The target is a YCII-related domain-containing protein.

Target sequence: MNQYLITAYDFTDEHALERRMAIRPHHLDGASALKANGNFILGGAMLNDEGKMIGSTMVLQFETEEELEAWKQGEPYITQKVWETVDVKPFKVATVS

Starting antibody Fv, with VH and VL each numbered sequentially: VH: EVQLQESGAELMKPGASVKISCKATGYSITEYYMEWIKQRPGHSLEWIGEIYAEVGYEYYNEKVKGKVTFTADASSNTAYMQLSSLTSEDSAVYYCARGRRVFDYWGQGTTLTVSS VL: DIELTQSPATLSVTPGDSVSLSCRASQSNFGALHWYQQKSHESPRLLIKYTSELESGIPSRFSGSGSGTDFTLSINSVETEDFGVYFCQQNFGIIPTFGGGTKLDIK

Folding the sequences together gives this model.
């Protein structure tokens, strides 16, 4: 599988965090589906100094570029404008003993 | 036991509005999304949208934009769907369902008939 | 929106037969594919969630499989109570969609 590092930052409007919290159950359901399907390696919210969520980091893997695109098309944080910027880079998870 | 009880069948004229209720027992409607699904005779199921009353979140399928409004009343543990400007295309069975991951509990359905 | 295509539209079988119902998605849903049974004049009933997870209280003769865009509901040794319409549903994003249904009829 091809691995990707996703770094995404939320919008900063006055309703951005509220929007993230409202959509988060859908986002987590998607992550659970990806995990069960073997596509999810790691993910979490990035926090500011006050402990509030301001973005997300994910490490995902897909067999094909079509699957990566299908993920982008269905990701609730993308489609519902929780994430303002989404950076996707090729990645290789290190094997650590 | 979780149960969803919908309001009774409705016979309406074109151009009218109707409000369908869905009363939940066995859980608080503020804890889950309430989903609304349409089924026309001989057709498949069509998702209308959802409400998450705790945070005032509502999401509507683009296909019903401007036609449908969701509300919820936590004190009566009841969700509502209002349809406006009724046409014959709105004649269907309407279900409420409890969702988030899948639709695990369904109401019995409300039959709406719109006839001229 | 992800389109789901179910086939066949109708399947006529004798009790005791084993059957497979197909659901094909227009794009990958990463296994977020669920199956419902709807009998005449009843609301849908969840059978299988996330491709292959049997819902509590559903008989073990029902099973689900698939990956990518191709999914199957299998009924091993159909019983008379199994006749009805079967729908697949996906929900990877926010907008769930349903297949057109497969009617399982007695032969």
């Amino acid at each position: 599988m091809n691995q990707y590092l996703i770094t995404a930052y939320d919008f900063t409007d006055e309703h951005a965090l509220e929007r993230r919290m409202a959509i988060r159950p859908h986002h987590l359901d998607g992550a659970s589906a990806l995990k069960a399907n073997g596509n999810f390696i790691l993910g979490g919210a990035m926090l500011n100094d006050e402990g509030k969520m301001i973005g997300s980091t994910m490490v995902l893997q897909f067999e094909t570029e079509e699957e990566l695109e299908a993920w982008k098309q269905g990701e609730p944080y993308i489609t519902q404008k929780v994430w303002e910027t989404v950076d996707v880079k090729p990645f290789k998870v290190a094997t650590v003993s | 036991e979780v149960q969803l009880q919908e309001s009774g069948a409705e016979l309406m004229k074109p151009g009218a509005s109707v409000k369908i209720s869905c009363k939940a027992t066995g859980y608080s409607i503020t804890e889950y999304y309430m989903e609304w699904i349409k089924q026309r005779p001989g057709h498949s199921l069509e998702w209308i949208g959802e409400i998450y009353a705790e945070v005032g979140y509502e999401y509507y399928n683009e296909k019903v934009k401007g036609k449908v409004t969701f509300t919820a009343d936590a004190s009566s543990n009841t969700a509502y769907m209002q349809l406006s400007s009724l046409t014959s295309e709105d004649s269907a069975v309407y279900y409420c369902a409890r969702g988030r991951r899948v639709f695990d509990y369904w109401g019995q359905g409300t039959t709406l008939t719109v006839s001229s | 929106d992800i389109e789901l295509t179910q086939s066949p539209a109708t399947l006529s079988v004798t009790p005791g037969d084993s059957v497979s119902l197909s659901c094909r998605a227009s794009q990958s849903n990463f296994g977020a594919l669920h199956w419902y049974q709807q009998k005449s004049h009843e609301s849908p009933r969840l059978l299988i969630k996330y491709t292959s997870e049997l819902e509590s209280g559903i008989p073990s003769r029902f099973s689900g499989s698939g990956s990518g865009t191709d999914f199957t509901l299998s009924i091993n040794s159909v019983e008379t109570e199994d006749f009805g319409v079967y729908f697949c549903q996906q929900n990877f994003g926010i907008i769930p969609t349903f297949g057109g249904g497969t009617k399982l009829d007695i032969k």

All structures and outcomes here are computed predictions, and none has been tested by experiment.

## Step 1: VL G31A

VL G31, in CDR-L1, grazes target N37. Replacing it with alanine is expected to hurt. The alanine makes no steady contact, and VL F92 loses its packing on target L34. The loop may need glycine's small size or backbone freedom. The starting design remains the baseline.

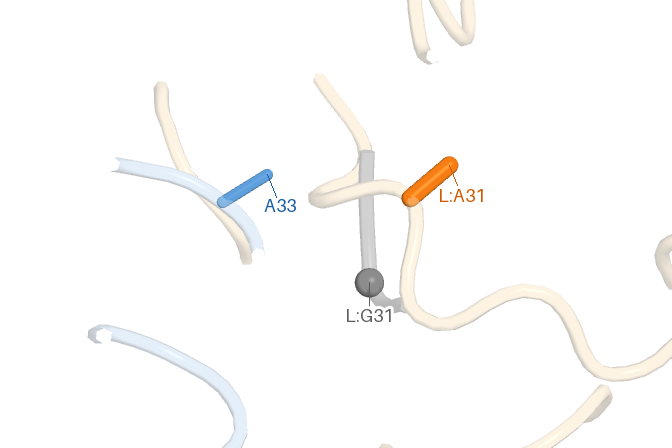
VL G31A beside target A33, with the old side chain gray, the new one orange and the target blue. Only one of the repeated predictions is pictured each time, with dashes for its possible hydrogen bonds; some don't hold up in repeat predictions, and the text doesn't count them.

## Step 2: VH Y33H

In CDR-H1, VH Y33 hydrogen-bonds to the backbone of target A22 and packs against target P25 and H26. With histidine here, the modelled interaction gets stronger, and the substitution joins the baseline. Only the packing on target P25 survives, so the contacts do not explain the gain.

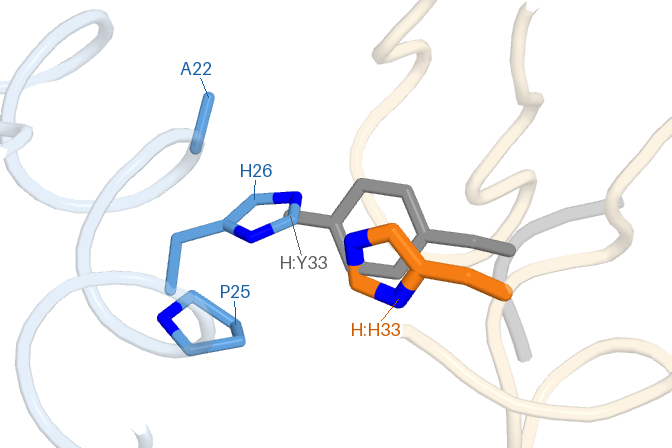
VH Y33H with target A22, P25 and H26.

## Step 3: VH G99F

VH G99, in CDR-H3, has no steady target contact. Phenylalanine weakens the modelled interaction and is set aside. Its ring lies against target H26 and D29, and other VH residues gain contacts, but VH R100 loses its packing on target P25 and its salt bridge to target D29. Covering that carboxylate while removing its partner probably outweighs the added packing.

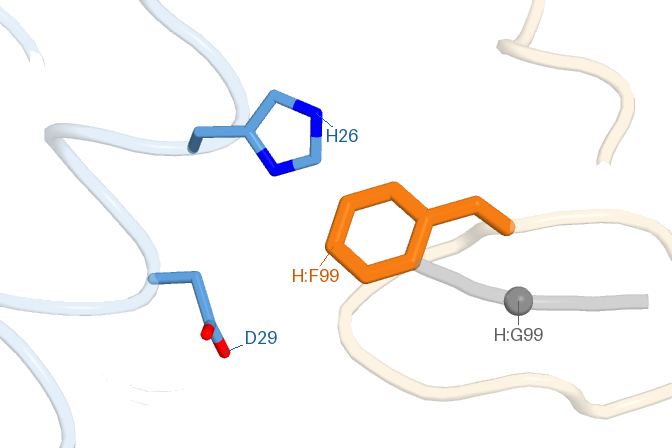
VH G99F with target H26 and D29.

## Step 4: VL G31A

Alanine is tried again, now alongside VH H33, at the glycine that brushes target N37. The modelled interaction gets much weaker, so glycine stays. Alanine packs on target N37 and contacts appear elsewhere, but VL F30 loses target E67. Both alanine variants cost a VL phenylalanine a contact, suggesting that the methyl group disturbs nearby aromatic packing.

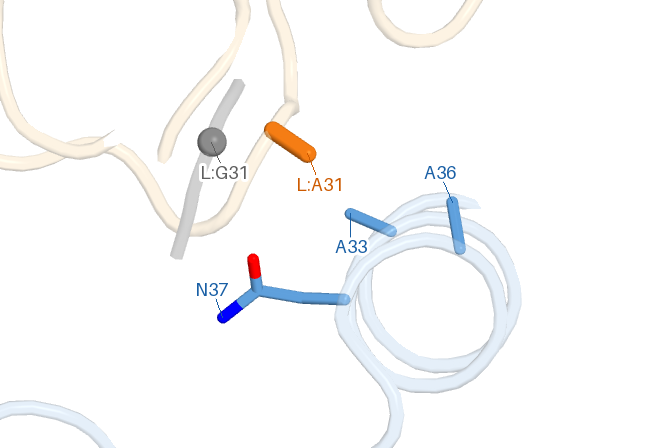
VL G31A with target A33, A36 and N37.

## Step 5: VL Y50F

VL Y50, in CDR-L2, rests on target A33. Removing its hydroxyl leaves the modelled interaction about the same, and tyrosine is retained. Phenylalanine has no steady contact, while VH Y59 gains target Q80 and VH R100 loses target P25. These shifts may offset one another.

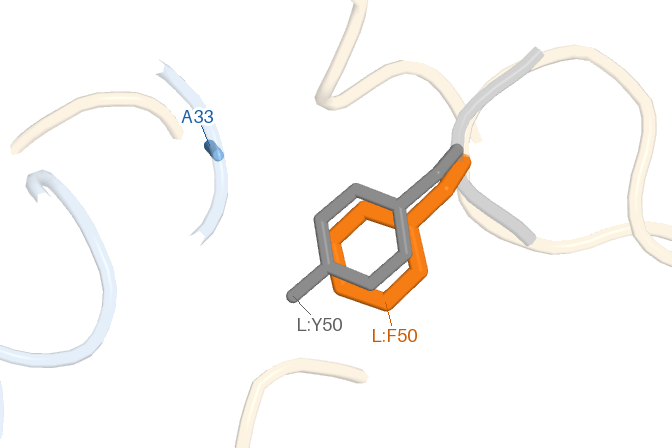
VL Y50F beside target A33.

## Step 6: VH G99F + VL N91S

Neither VH G99 nor VL N91, in CDR-L3, contacts the target steadily. Together the substitutions are expected to help, and both enter the baseline. VH F99 covers target P25, H26 and D29, and VL S91 hydrogen-bonds to that aspartate. The VH R100 salt bridge disappears again. Only the serine distinguishes this design from step 3, so it plausibly makes the ring affordable by giving target D29 a new polar partner.

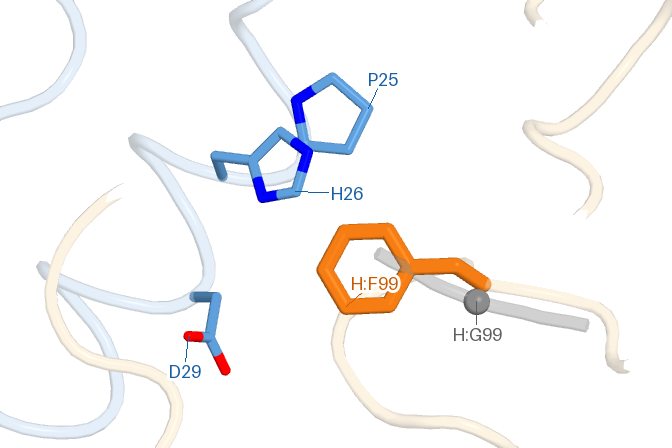
VH G99F with target P25, H26 and D29, the old binder overlaid on the new pose.

## Step 7: VL F92H

VL F92, in CDR-L3, packs against target W71 and G74. Histidine is expected to make little difference, and the baseline stands. The smaller ring keeps only target G74, suggesting that this position's contact with target W71 contributes little.

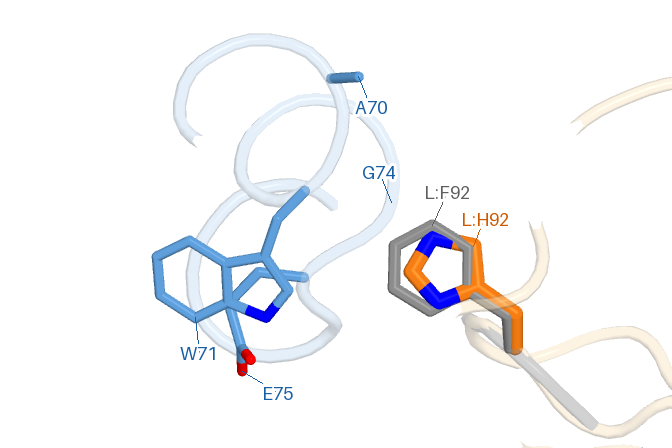
VL F92H with target A70, W71, G74 and E75.

## Step 8: VH H33W + VL F30I

VH H33 now touches target A22 and P25, hydrogen-bonding to the former's backbone. VL F30 sits among target L34, F62, E67, A70 and W71. This pair is expected to hurt badly and is dropped. Tryptophan keeps the hydrogen bond and packs on target P25 and H26, whereas isoleucine merely grazes target A33. Vacating the largely hydrophobic patch is the likely cost, though neither substitution is tested alone.

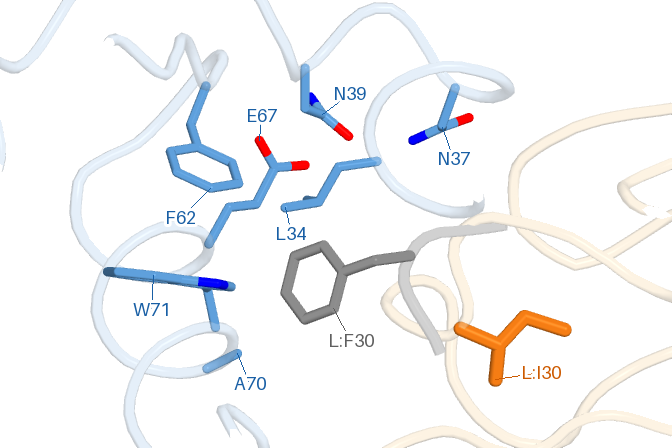
VL F30I with target residues including L34, F62, E67, A70 and W71.

## Step 9: VL G31F + VL G93N

Both glycines make only glancing contacts: VL G31 with target A33 and N37, and VL G93, in CDR-L3, with target H26, G74 and P76. The modelled interaction gets weaker, and neither substitution is kept. Yet phenylalanine packs on target N37, and asparagine hydrogen-bonds to target G74, T79 and Q80. VL I94 does lose target I23, and giving up either glycine may strain its loop.

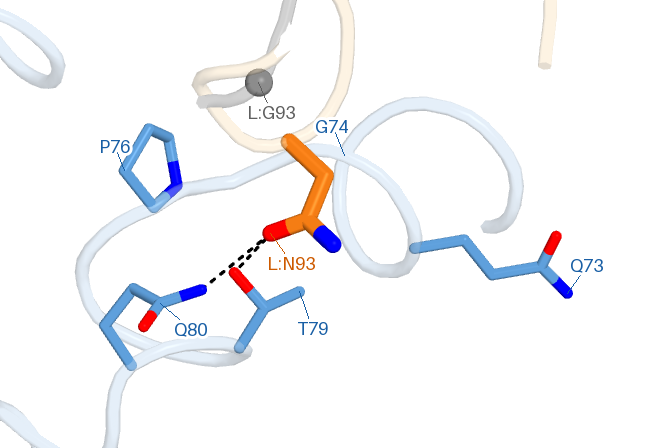
VL G93N with target Q73, G74, P76, T79 and Q80.

## Step 10: VH E50H + VL G31D

VH E50, in CDR-H2, packs against and hydrogen-bonds to target H26, while VL G31 skims target A33 and N37. The modelled interaction becomes far weaker, leaving the baseline unchanged. The complex cannot be modelled with confidence, so no new contacts can be assigned. Losing the glutamate's hydrogen bond, the glycine or both could be responsible.

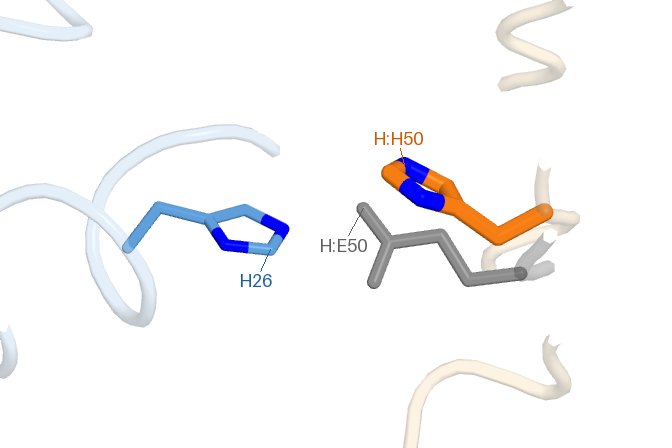
VH E50H with target H26.

## Step 11: VH V55A + VL G31D

VH V55, in CDR-H2, leans on target E18, and VL G31 lightly touches target A33 and N37. Changing both is expected to hurt greatly, so the pair is discarded. Alanine scarcely reaches target E18 and A22, while aspartate packs on target N37. Every design lacking VL G31 has fared worse, which points to that position, although the shorter VH side chain may contribute.

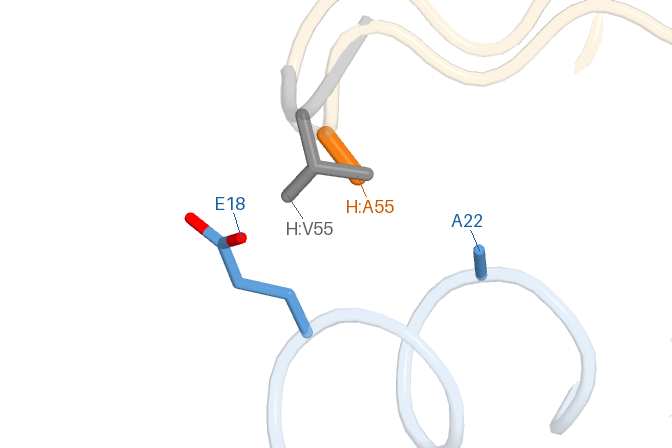
VH V55A with target E18 and A22.

## Step 12: VH F99L

VH F99 lies across target P25, H26 and D29. With leucine, the modelled interaction is essentially unchanged, and phenylalanine stays. Leucine only brushes target P25 and H26, so close aromatic packing seems dispensable here.

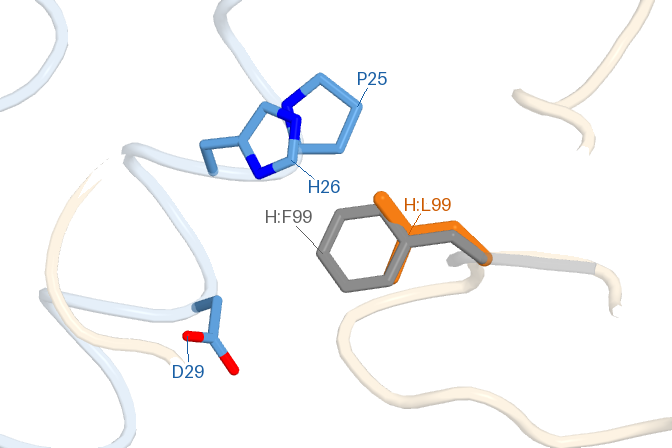
VH F99L with target P25, H26 and D29.

## Step 13: VH Y59R

VH Y59, in CDR-H2, just reaches target Q80. Arginine is expected neither to help nor to hurt appreciably, and is not adopted. It hydrogen-bonds to target H26, but VL I94 loses its packing on target I23, perhaps cancelling the benefit.

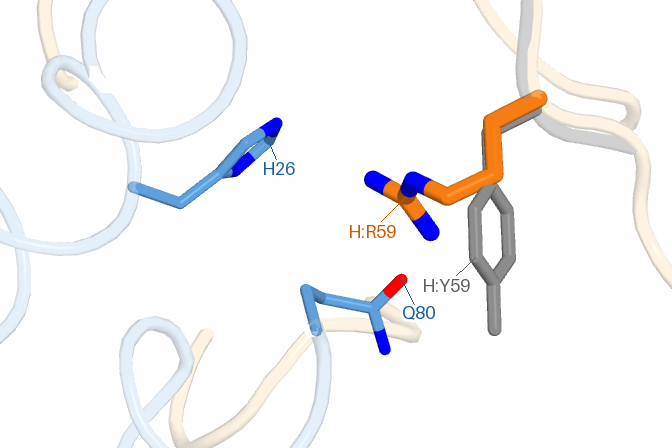
VH Y59R with target H26 and Q80.

## Step 14: VL S91A + VL I94L

In CDR-L3, VL S91 hydrogen-bonds to target D29, and VL I94 nestles against target I23, H26, P76 and Q80. The substitutions weaken the modelled interaction sharply, and both are rejected. Alanine lacks the hydroxyl for that bond, and the differently branched leucine retains only target H26 and Q80. Either loss could matter, and their shares cannot be separated.

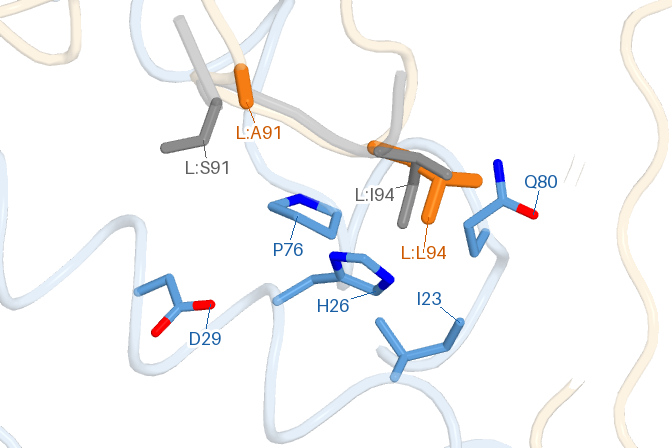
VL S91A + VL I94L with target I23, H26, D29, P76 and Q80.

## Step 15: VH R100G

VH R100, in CDR-H3, has no steady target contact in the baseline, having lost its salt bridge in step 6. Glycine is expected to help and is kept. It only grazes target P25, so new contacts hardly explain the gain. Removing a long, unpaired charged side chain may let the loop settle more easily.

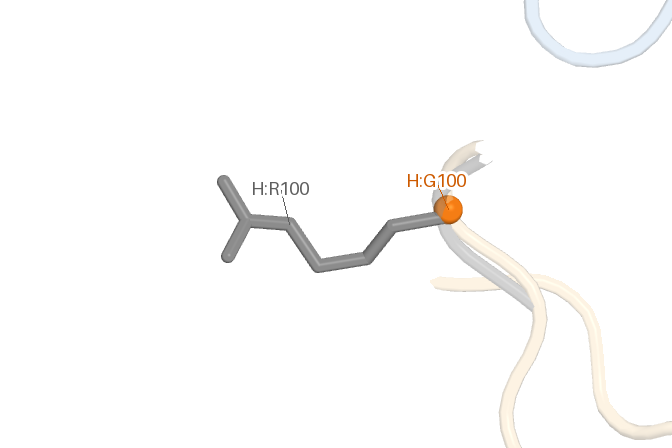
VH R100G, with no target residue near enough to be drawn.

## The resulting design

The best design carries VH Y33H + VH G99F + VH R100G + VL N91S. Its interface is confidently predicted, and its modelled interaction is far stronger than that of the start.

Final sequence: VH: EVQLQESGAELMKPGASVKISCKATGYSITEYHMEWIKQRPGHSLEWIGEIYAEVGYEYYNEKVKGKVTFTADASSNTAYMQLSSLTSEDSAVYYCARFGRVFDYWGQGTTLTVSS VL: DIELTQSPATLSVTPGDSVSLSCRASQSNFGALHWYQQKSHESPRLLIKYTSELESGIPSRFSGSGSGTDFTLSINSVETEDFGVYFCQQSFGIIPTFGGGTKLDIK

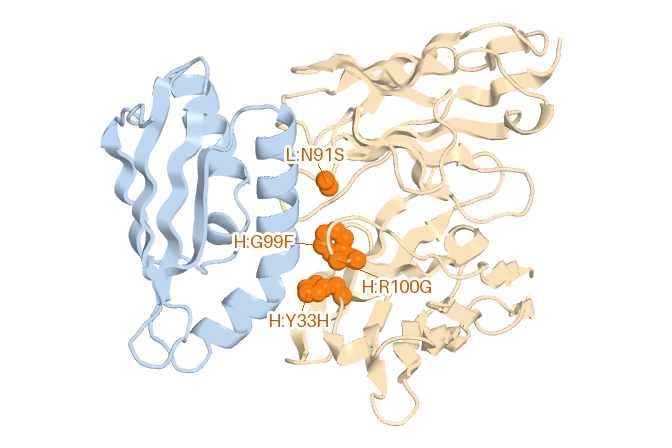
The final complex, with the target pale blue, the binder pale orange and side chains that differ from the start as orange spheres.

## What the target wants

The predictions favor an aromatic ring at VL 30, set against target L34, F62, A70 and W71, and isoleucine at VL 94, spanning target I23, H26, P76 and Q80. They also favor polar partners: glutamate at VH 50 for target H26, and serine at VL 91 for target D29, which VL Y50 also hydrogen-bonds in the final model. The evidence for VL 30, VL 94 and VH 50 rests on contacts and paired substitutions.

Around target P25, the models prefer histidine to tyrosine at VH 33. With VL S91 present, they accept phenylalanine or leucine at VH 99, and they prefer glycine at VH 100 once the arginine's salt bridge is gone. VL Y50F, VL F92H and VH Y59R are tolerated.

The changes to avoid are replacing VL G31, vacating the patch under VL F30, and covering target D29 without supplying a polar partner. Additional contacts alone do not ensure stronger predicted binding.